User: The target is a VCBS repeat-containing protein from Amycolatopsis, possibly just one domain: MLASGAASAAPQPQRAAVDLDGDGTPDLATLTTTGDYTQRLEFTVRGVTTAVDLPGAPAPMRVTDIDGDGRQEVVVLETAGANTLWYGVWDYDGTGPRTLSTTDGEKLYLYEGGGVTTRLGYECADNSSGGRDLITLAALMDDNTSAMTYSGQRVLYEIHDGTAREVTTYTITSAPQDDPVLRTTPESCV

The starting binder is a nanobody, numbered sequentially along its chain: DVQLVESGGGLVQAGGSLRVSCAASGRTSRINSMGWFRQAPGKEREFVAAIIFINKRTYYADSVKGRFTISRDSAKNTVYLQMNSLKPEDTAVYYCAASRRIPFDEMSFKRGYRYWGQGTQVTVSS

Here is the predicted structure of the unmutated complex.
């Protein structure tokens, strides 16, 4: 006879204070679930809201300052595989959300995860100009079942105005599974 | 920059075999993966096969697994696709592709290729 009085709560927007235009006053980033694997990212700067529609399911936004210049970015989970996470990086270009891209215009995702077979990650490092460079890690387990070693690359990017320019690539050859080269500290981008 | 040139396409009867080649030139030292895609008229381009240079592993679309083999001659900067037991539905333009990134999952095999050849036609008649 008695029906349950509890109902599922609608998904709630996430909100983050973020200095998108670098003026020292926090702006607002809002991430809203719009469907099963769709979401909408809004930036509200000086009372004006602009938006982009994104793939993905709910996960906490991250606020970063990847190049260390005081203009912050938002990192949004856009795709999740079985063991891998794909993050888009979004800043404000004066007219709306802009995705981080390489110099040839391709979107640059940040990756995490990988389970046993891969090592993925990102971090930032101080550079000689007083800012930061972005470092990405991708390494794959070698085809050697008796030793868990990994080979791959760390790629260093200089970031300017939403564009990542590849500066150098560091090759990893047969690193043992506990080698620090196979780990990153994404908190260094905060 | 990187240039990719495919060759070896042609007309072949169903059940037959064909080998296509892709020669890479230019700044190839930063290429970490090469692969093959195909596109039939009116259809989306689809992944066929890839080889990862650093660990030498190969990956295939389900529709070609067991029939097609990708291989690499690193001395010649050339990747091959050996296509056996060909079917009329294999008819397509076959594109060579290359990436400076290391693909690590199915999505990165489908989306991560920056450099493309002009394609070579493969036609399988019944």
């Amino acid at each position: 006879m008695l029906a349950s009085g509890a109902a599922s709560a609608a998904p709630q927007p996430q909100r983050a204070a973020v200095d998108l235009d670098g003026d020292g006053t926090p702006d607002l980033a809002t991430l809203t679930t719009t469907g099963d694997y769709t979401q909408r990212l809004e930036f509200t700067v000086r009372g004006v809201t602009t938006a982009v529609d994104l793939p993905g399911a709910p996960a906490p936004m991250r606020v970063t300052d990847i190049d260390g210049d005081g203009r912050q970015e938002v990192v949004v989970l856009e795709t999740a595989g079985a063991n891998t996470l794909w993050y888009g990086v979004w800043d404000y270009d004066g007219t709306g959300p802009r995705t981080l891209s390489t110099t040839d215009g391709e979107k640059l995702y940040l990756y995490e995860g990988g389970g046993v077979t891969t090592r993925l990650g990102y971090e930032c490092a101080d550079n000689s100009s007083g800012g930061r460079d972005l470092i990405t890690l991708a390494a794959l387990m070698d085809d050697n079942t008796s030793a868990m070693t990994y080979s791959g690359q760390r790629v260093l990017y200089e970031i300017h105005d939403g564009t990542a320019r590849e500066v150098t690539t560091y090759t990893i050859t047969s690193a043992p599974q506990d080698d620090p080269v196979l780990r990153t500290t994404p908190e260094s981008c905060v | 920059d990187v240039q990719l040139v495919e060759s070896g396409g042609g007309l072949v009867q169903a059940g037959g075999s064909l080998r296509v080649s892709c020669a890479a030139s230019g700044r190839t030292s930063r290429i970490n993966s090469m692969g093959w895609f195909r596109q039939a008229p009116g259809k989306e381009r689809e992944f066929v096969a890839a080889i990862i240079f650093i660990n030498k592993r190969t990956y295939y679309a389900d529709s070609v697994k067991g029939r097609f083999t990708i291989s690499r001659d690193s001395a010649k900067n050339t990747v091959y696709l050996q296509m056996n037991s060909l079917k009329p539905e294999d008819t397509a333009v076959y594109y060579c592709a290359a990436s400076r990134r290391i693909p690590f999952d199915e999505m990165s095999f489908k989306r991560g290729y920056r450099y493309w050849g002009q394609g070579t036609q493969v036609t399988v008649s019944s």

Where does it sit?

Model: On target strands bearing Trp86, Tyr111, Leu120, Leu140 and Glu166, and on neighboring loops with acidic residues such as Asp104 and Glu106. All structures and effects here come from computation, not experiment.

User: Binder Gly112, in CDR3, makes no steady target contact. What happens to affinity with G112H?

Model: Predicted affinity rises, making this the working design. His112 hydrogen-bonds to target Tyr111, which glycine has no side chain to reach. That probably outweighs binder Asp105 losing hold of target Trp86.

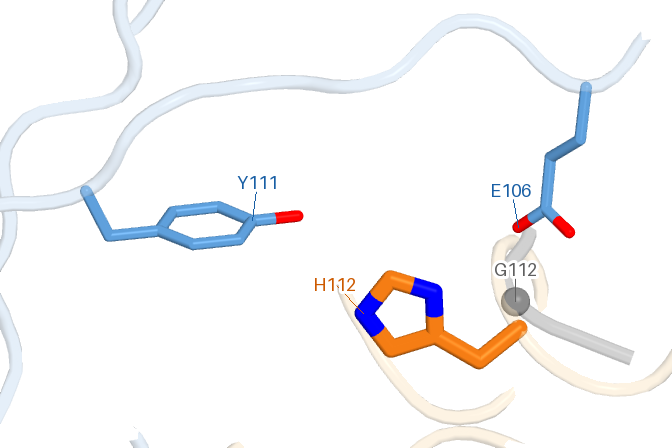
G112H near target Glu106 and Tyr111, with the old residue gray, the new one orange and target residues blue. The close-ups each come from a single predicted structure, whose polar contacts are dashed; only those that persist from model to model count as bonds in the text.

User: Binder Phe104, in CDR3, rests against target Thr84, Trp86, Tyr111 and Leu120. Does F104P help or hurt?

Model: It hurts predicted binding badly. Pro104 and binder Met107 both lack contact with target Trp86. Proline probably cannot fill the aromatic ring's space, and may bend the loop.

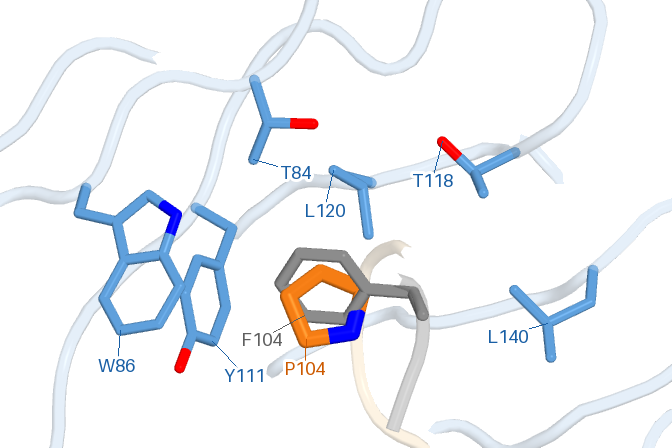
F104P among target Thr84, Trp86, Tyr111 and Leu120.

User: Binder Ile52 (CDR2) and Ile102 (CDR3) both touch target Leu140, and Ile102 also meets Gly152 and Gln153. Are I52F and I102Y together likely to reinforce the interaction?

Model: No, it is likely undermined severely. The modelled placement is too uncertain to read contacts from. Two bulky rings may crowd this surface, but neither can be blamed individually.

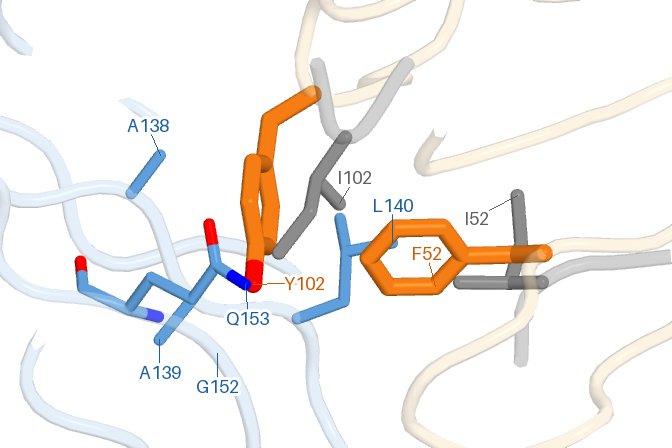
I52F and I102Y near target Leu140, Gly152 and Gln153.

User: Binder Arg30, in CDR1, only grazes target Glu166 in the working design. With R30K, which way would binding move?

Model: Upward, most likely, and the swap is kept. Lys30 forms a salt bridge with Glu166, suggesting that lysine places its positive charge better here.

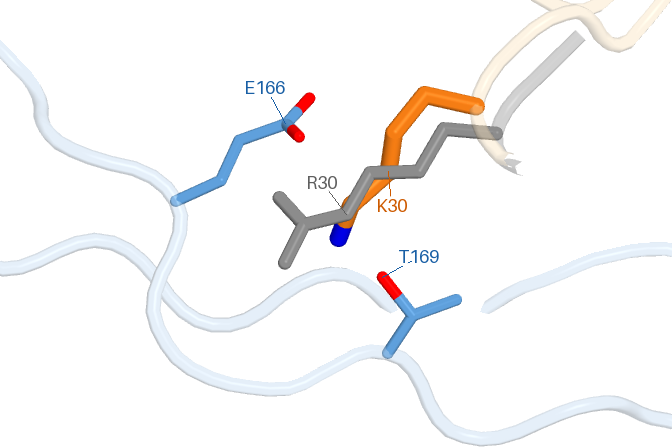
R30K beside target Glu166 and Thr169.

User: Binder Phe53, in CDR2, has no consistent contact with the target. Is F53L tolerated?

Model: No, predicted affinity drops, so Phe53 stays. Leucine makes no steady contact either, while binder Arg57 slips off target Asp143. The ring may support the loop's shape, though the contacts don't settle this.

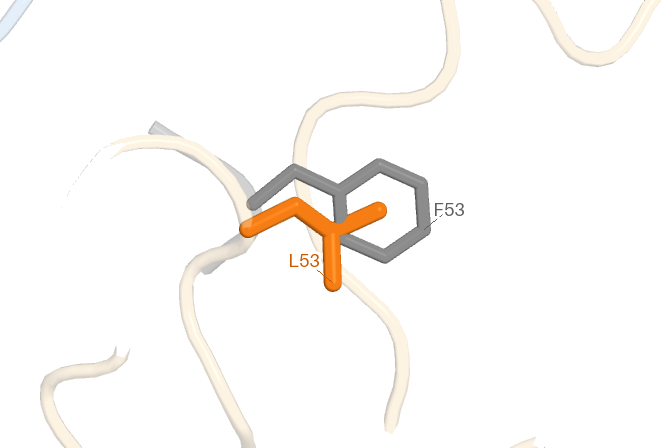
F53L, with no target residue close enough to draw.

User: Binder Lys56 (CDR2) has no steady target partner, while Met107 (CDR3) lies against target Thr79 and Trp86. What happens with K56D plus M107E?

Model: Computed affinity rises, and both swaps carry forward. Asp56 remains unengaged, Glu107 keeps only Trp86, and binder Arg101 gains a hydrogen bond to target Thr102. That bond may contribute, but neither swap can be credited alone.

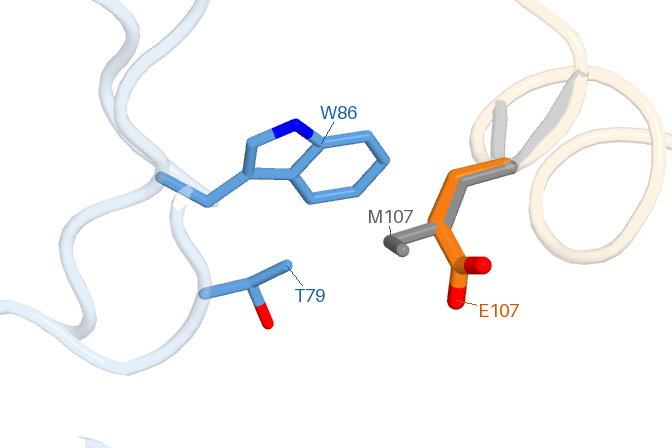
M107E beside target Thr79 and Trp86.

User: Back to binder Phe104, against target Thr84, Trp86, Tyr111 and Leu120. Does F104S help or hurt?

Model: It hurts greatly in the predictions. Serine retains only Tyr111 and Leu120, and two hydrogen bonds from other CDR3 residues disappear. A small polar side chain probably leaves this largely hydrophobic patch underfilled.

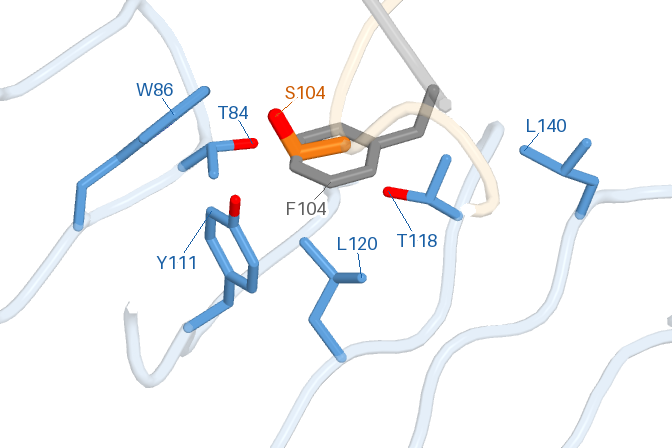
F104S among target Thr84, Trp86, Tyr111 and Leu120.

User: Binder Arg57, in CDR2, hydrogen-bonds to the backbone of target Met141. Is R57Y likely to reinforce the interaction?

Model: No, it is likely undermined, so arginine remains. Tyrosine leans on target Asp143 without making the backbone bond. Arginine's flexible reach and positive charge presumably suit this acidic loop better.

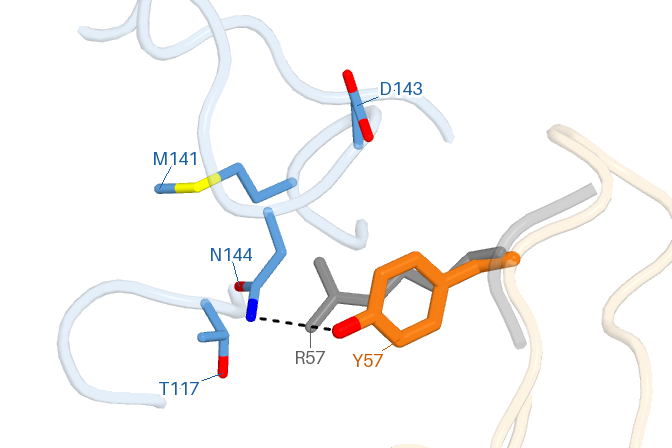
R57Y near target Thr117, Met141 and Asp143.

User: Binder Tyr59, in CDR2, just brushes target Leu140, and Phe104 still fills its patch around target Trp86. Where would Y59F with F104I take binding?

Model: Sharply downward, most likely. Phe59 still brushes Leu140, but Ile104 misses Trp86, as proline and serine do. That suggests hydrophobicity alone is insufficient at 104, although Y59F may share the blame.

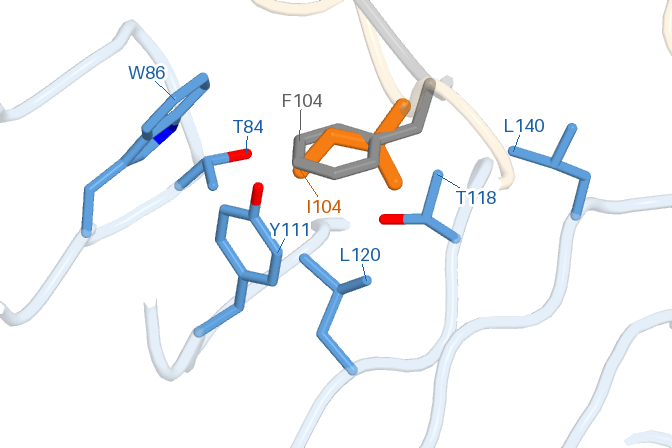
F104I among target Thr84, Trp86, Tyr111 and Leu120.

User: Binder Ile54, in CDR2, sits against target Ser151 and Gly152. Is I54T tolerated?

Model: Yes, with predicted affinity about unchanged, so the working design keeps isoleucine. Threonine holds Gly152 and lets go of Ser151, a contact that apparently matters little.

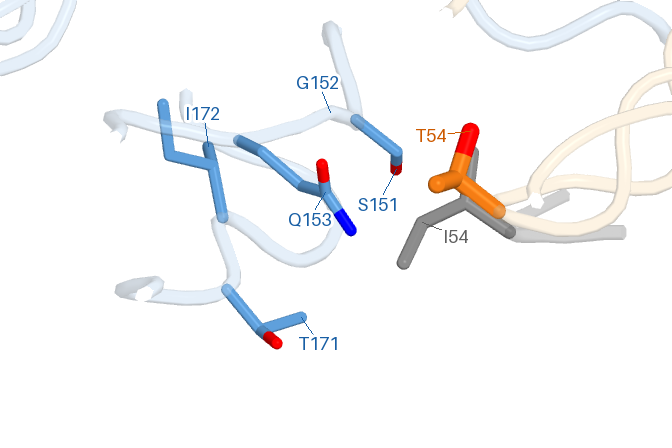
I54T near target Ser151, Gly152 and Gln153.

User: Binder Ile52 touches target Leu140. Binder Arg111, in CDR3, hydrogen-bonds to target Thr79 and Tyr109 and lies against Trp86 and Tyr109. What happens with I52A plus R111A?

Model: Predicted affinity rises, and both join the working design. Ala52 hardly reaches Leu140, and Ala111 keeps only Trp86. However, binder Ile54 now meets Leu140, binder Asn55 bonds to the target's Met141 backbone, and binder His112 settles against target Glu106. Smaller side chains may let the loops seat better, though the two effects cannot be separated.

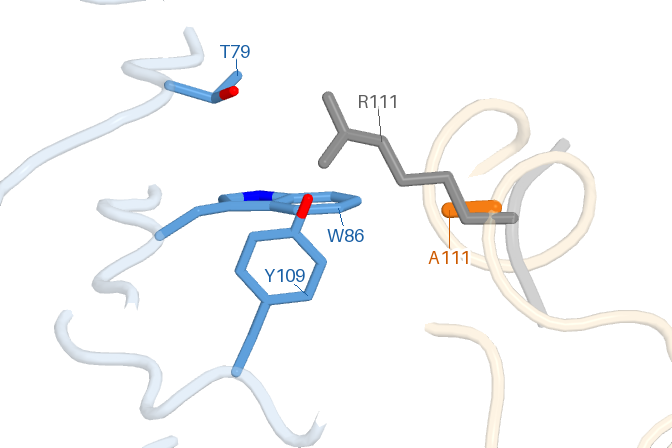
R111A near target Thr79, Trp86 and Tyr109.

User: Binder Asn55, in CDR2, hydrogen-bonds to target Asp142 and the backbone of Leu140 and Met141. Does N55M help or hurt?

Model: It is predicted to hurt badly. Methionine merely rests against Asp142, with those bonds gone, probably because it lacks asparagine's amide.

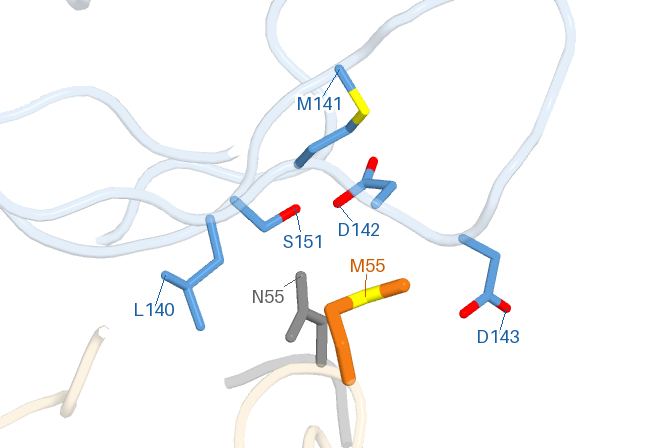
N55M beside target Leu140, Met141 and Asp142.

User: Would N55W, replacing that same hydrogen-bonding asparagine, reinforce the interaction?

Model: No, it is likely weakened greatly. Tryptophan bonds to target Asp142 but misses the backbone, and binder His112 loses target Glu106. Both replacements suggest that a compact amide bonding to the backbone is what counts.

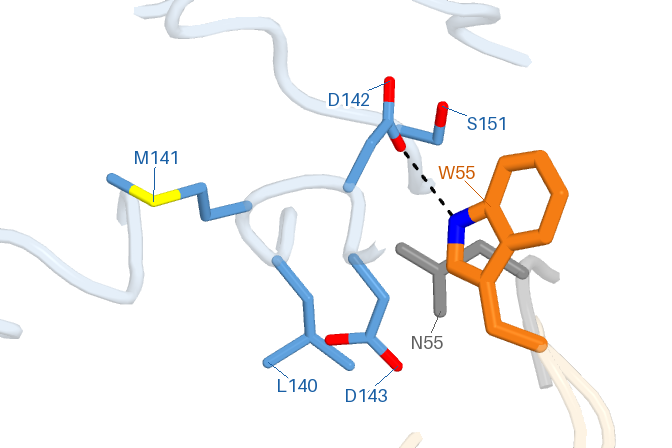
N55W beside target Leu140, Met141 and Asp142.

User: Binder Tyr59 has only its light touch on target Leu140. Which direction would Y59K move binding?

Model: Steeply downward, most likely. Lysine finds no steady partner, and CDR3 contacts shift, with binder Ser108 and Ala111 leaving target Trp86. So faint an original contact hardly explains the loss; tyrosine may help position the loops.

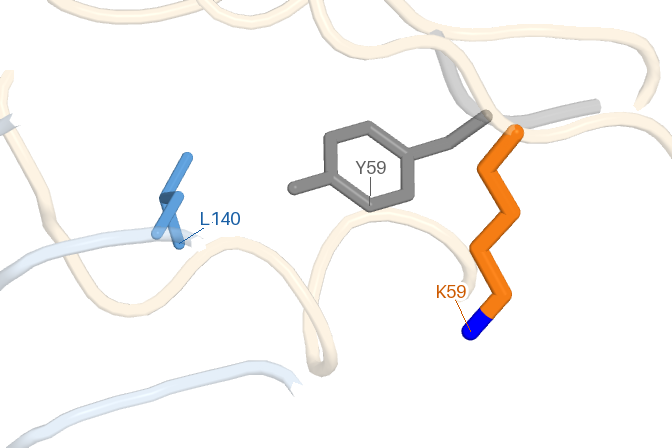
Y59K near target Leu140.

User: Is Y59D with I102V tolerated? Binder Tyr59 skims target Leu140, while binder Ile102 covers target Leu140, Gly152 and Gln153.

Model: No, much predicted affinity is lost. Asp59 has no steady contact, Val102 trades Gly152 for target Ala138, and binder Asn55 loses both backbone bonds. This fits a supporting role for Tyr59, but valine could also contribute.

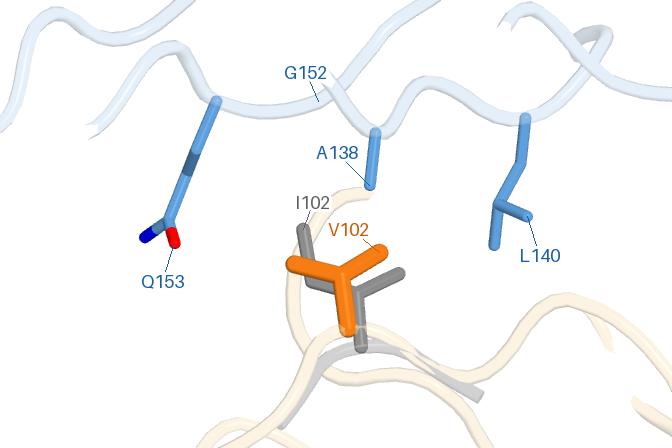
I102V near target Ala138, Leu140, Gly152 and Gln153.

User: Which design is best overall?

Model: The one carrying R30K, I52A, K56D, M107E, R111A and G112H. It has a confidently modelled interface and is predicted to bind far better than the start: DVQLVESGGGLVQAGGSLRVSCAASGRTSKINSMGWFRQAPGKEREFVAAIAFINDRTYYADSVKGRFTISRDSAKNTVYLQMNSLKPEDTAVYYCAASRRIPFDEESFKAHYRYWGQGTQVTVSS

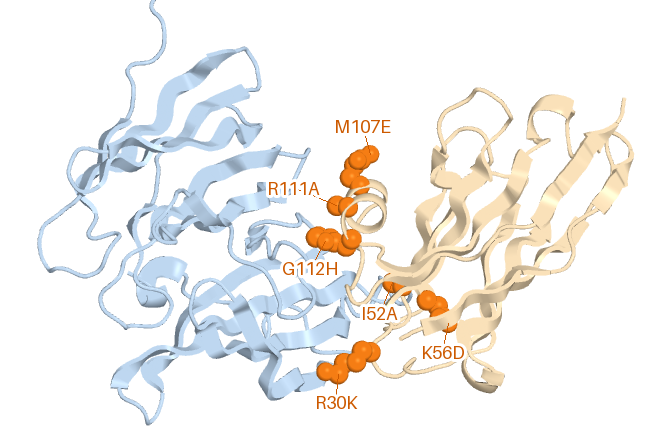
The final complex, with the target pale blue, the binder pale orange and changed side chains as orange spheres.

User: What does this target want from a binder?

Model: The predictions favor a large aromatic side chain, phenylalanine, at binder position 104, covering target Thr84, Trp86, Tyr111, Thr118 and Leu120. Binder Ile102 and Ile54 cover target Leu140 and Gly152, with threonine tolerated at 54.

Around that core, they favor hydrogen bonding: binder Asn55 and Arg57 to the target backbone around Met141, and binder His112 to target Tyr111 and Glu106. Positive charges from binder Lys30, Arg100, Arg101 and Arg114 meet the target's Glu166, Asp104 and Glu106. Alanines at binder 52 and 111 are favored as a pair, as are Asp56 and Glu107.

The predictions argue against shrinking binder Phe104, replacing Asn55 or Arg57 with the bulky uncharged residues tried, or putting rings at both 52 and 102. They also favor keeping binder Phe53 and Tyr59, despite how little either touches the target.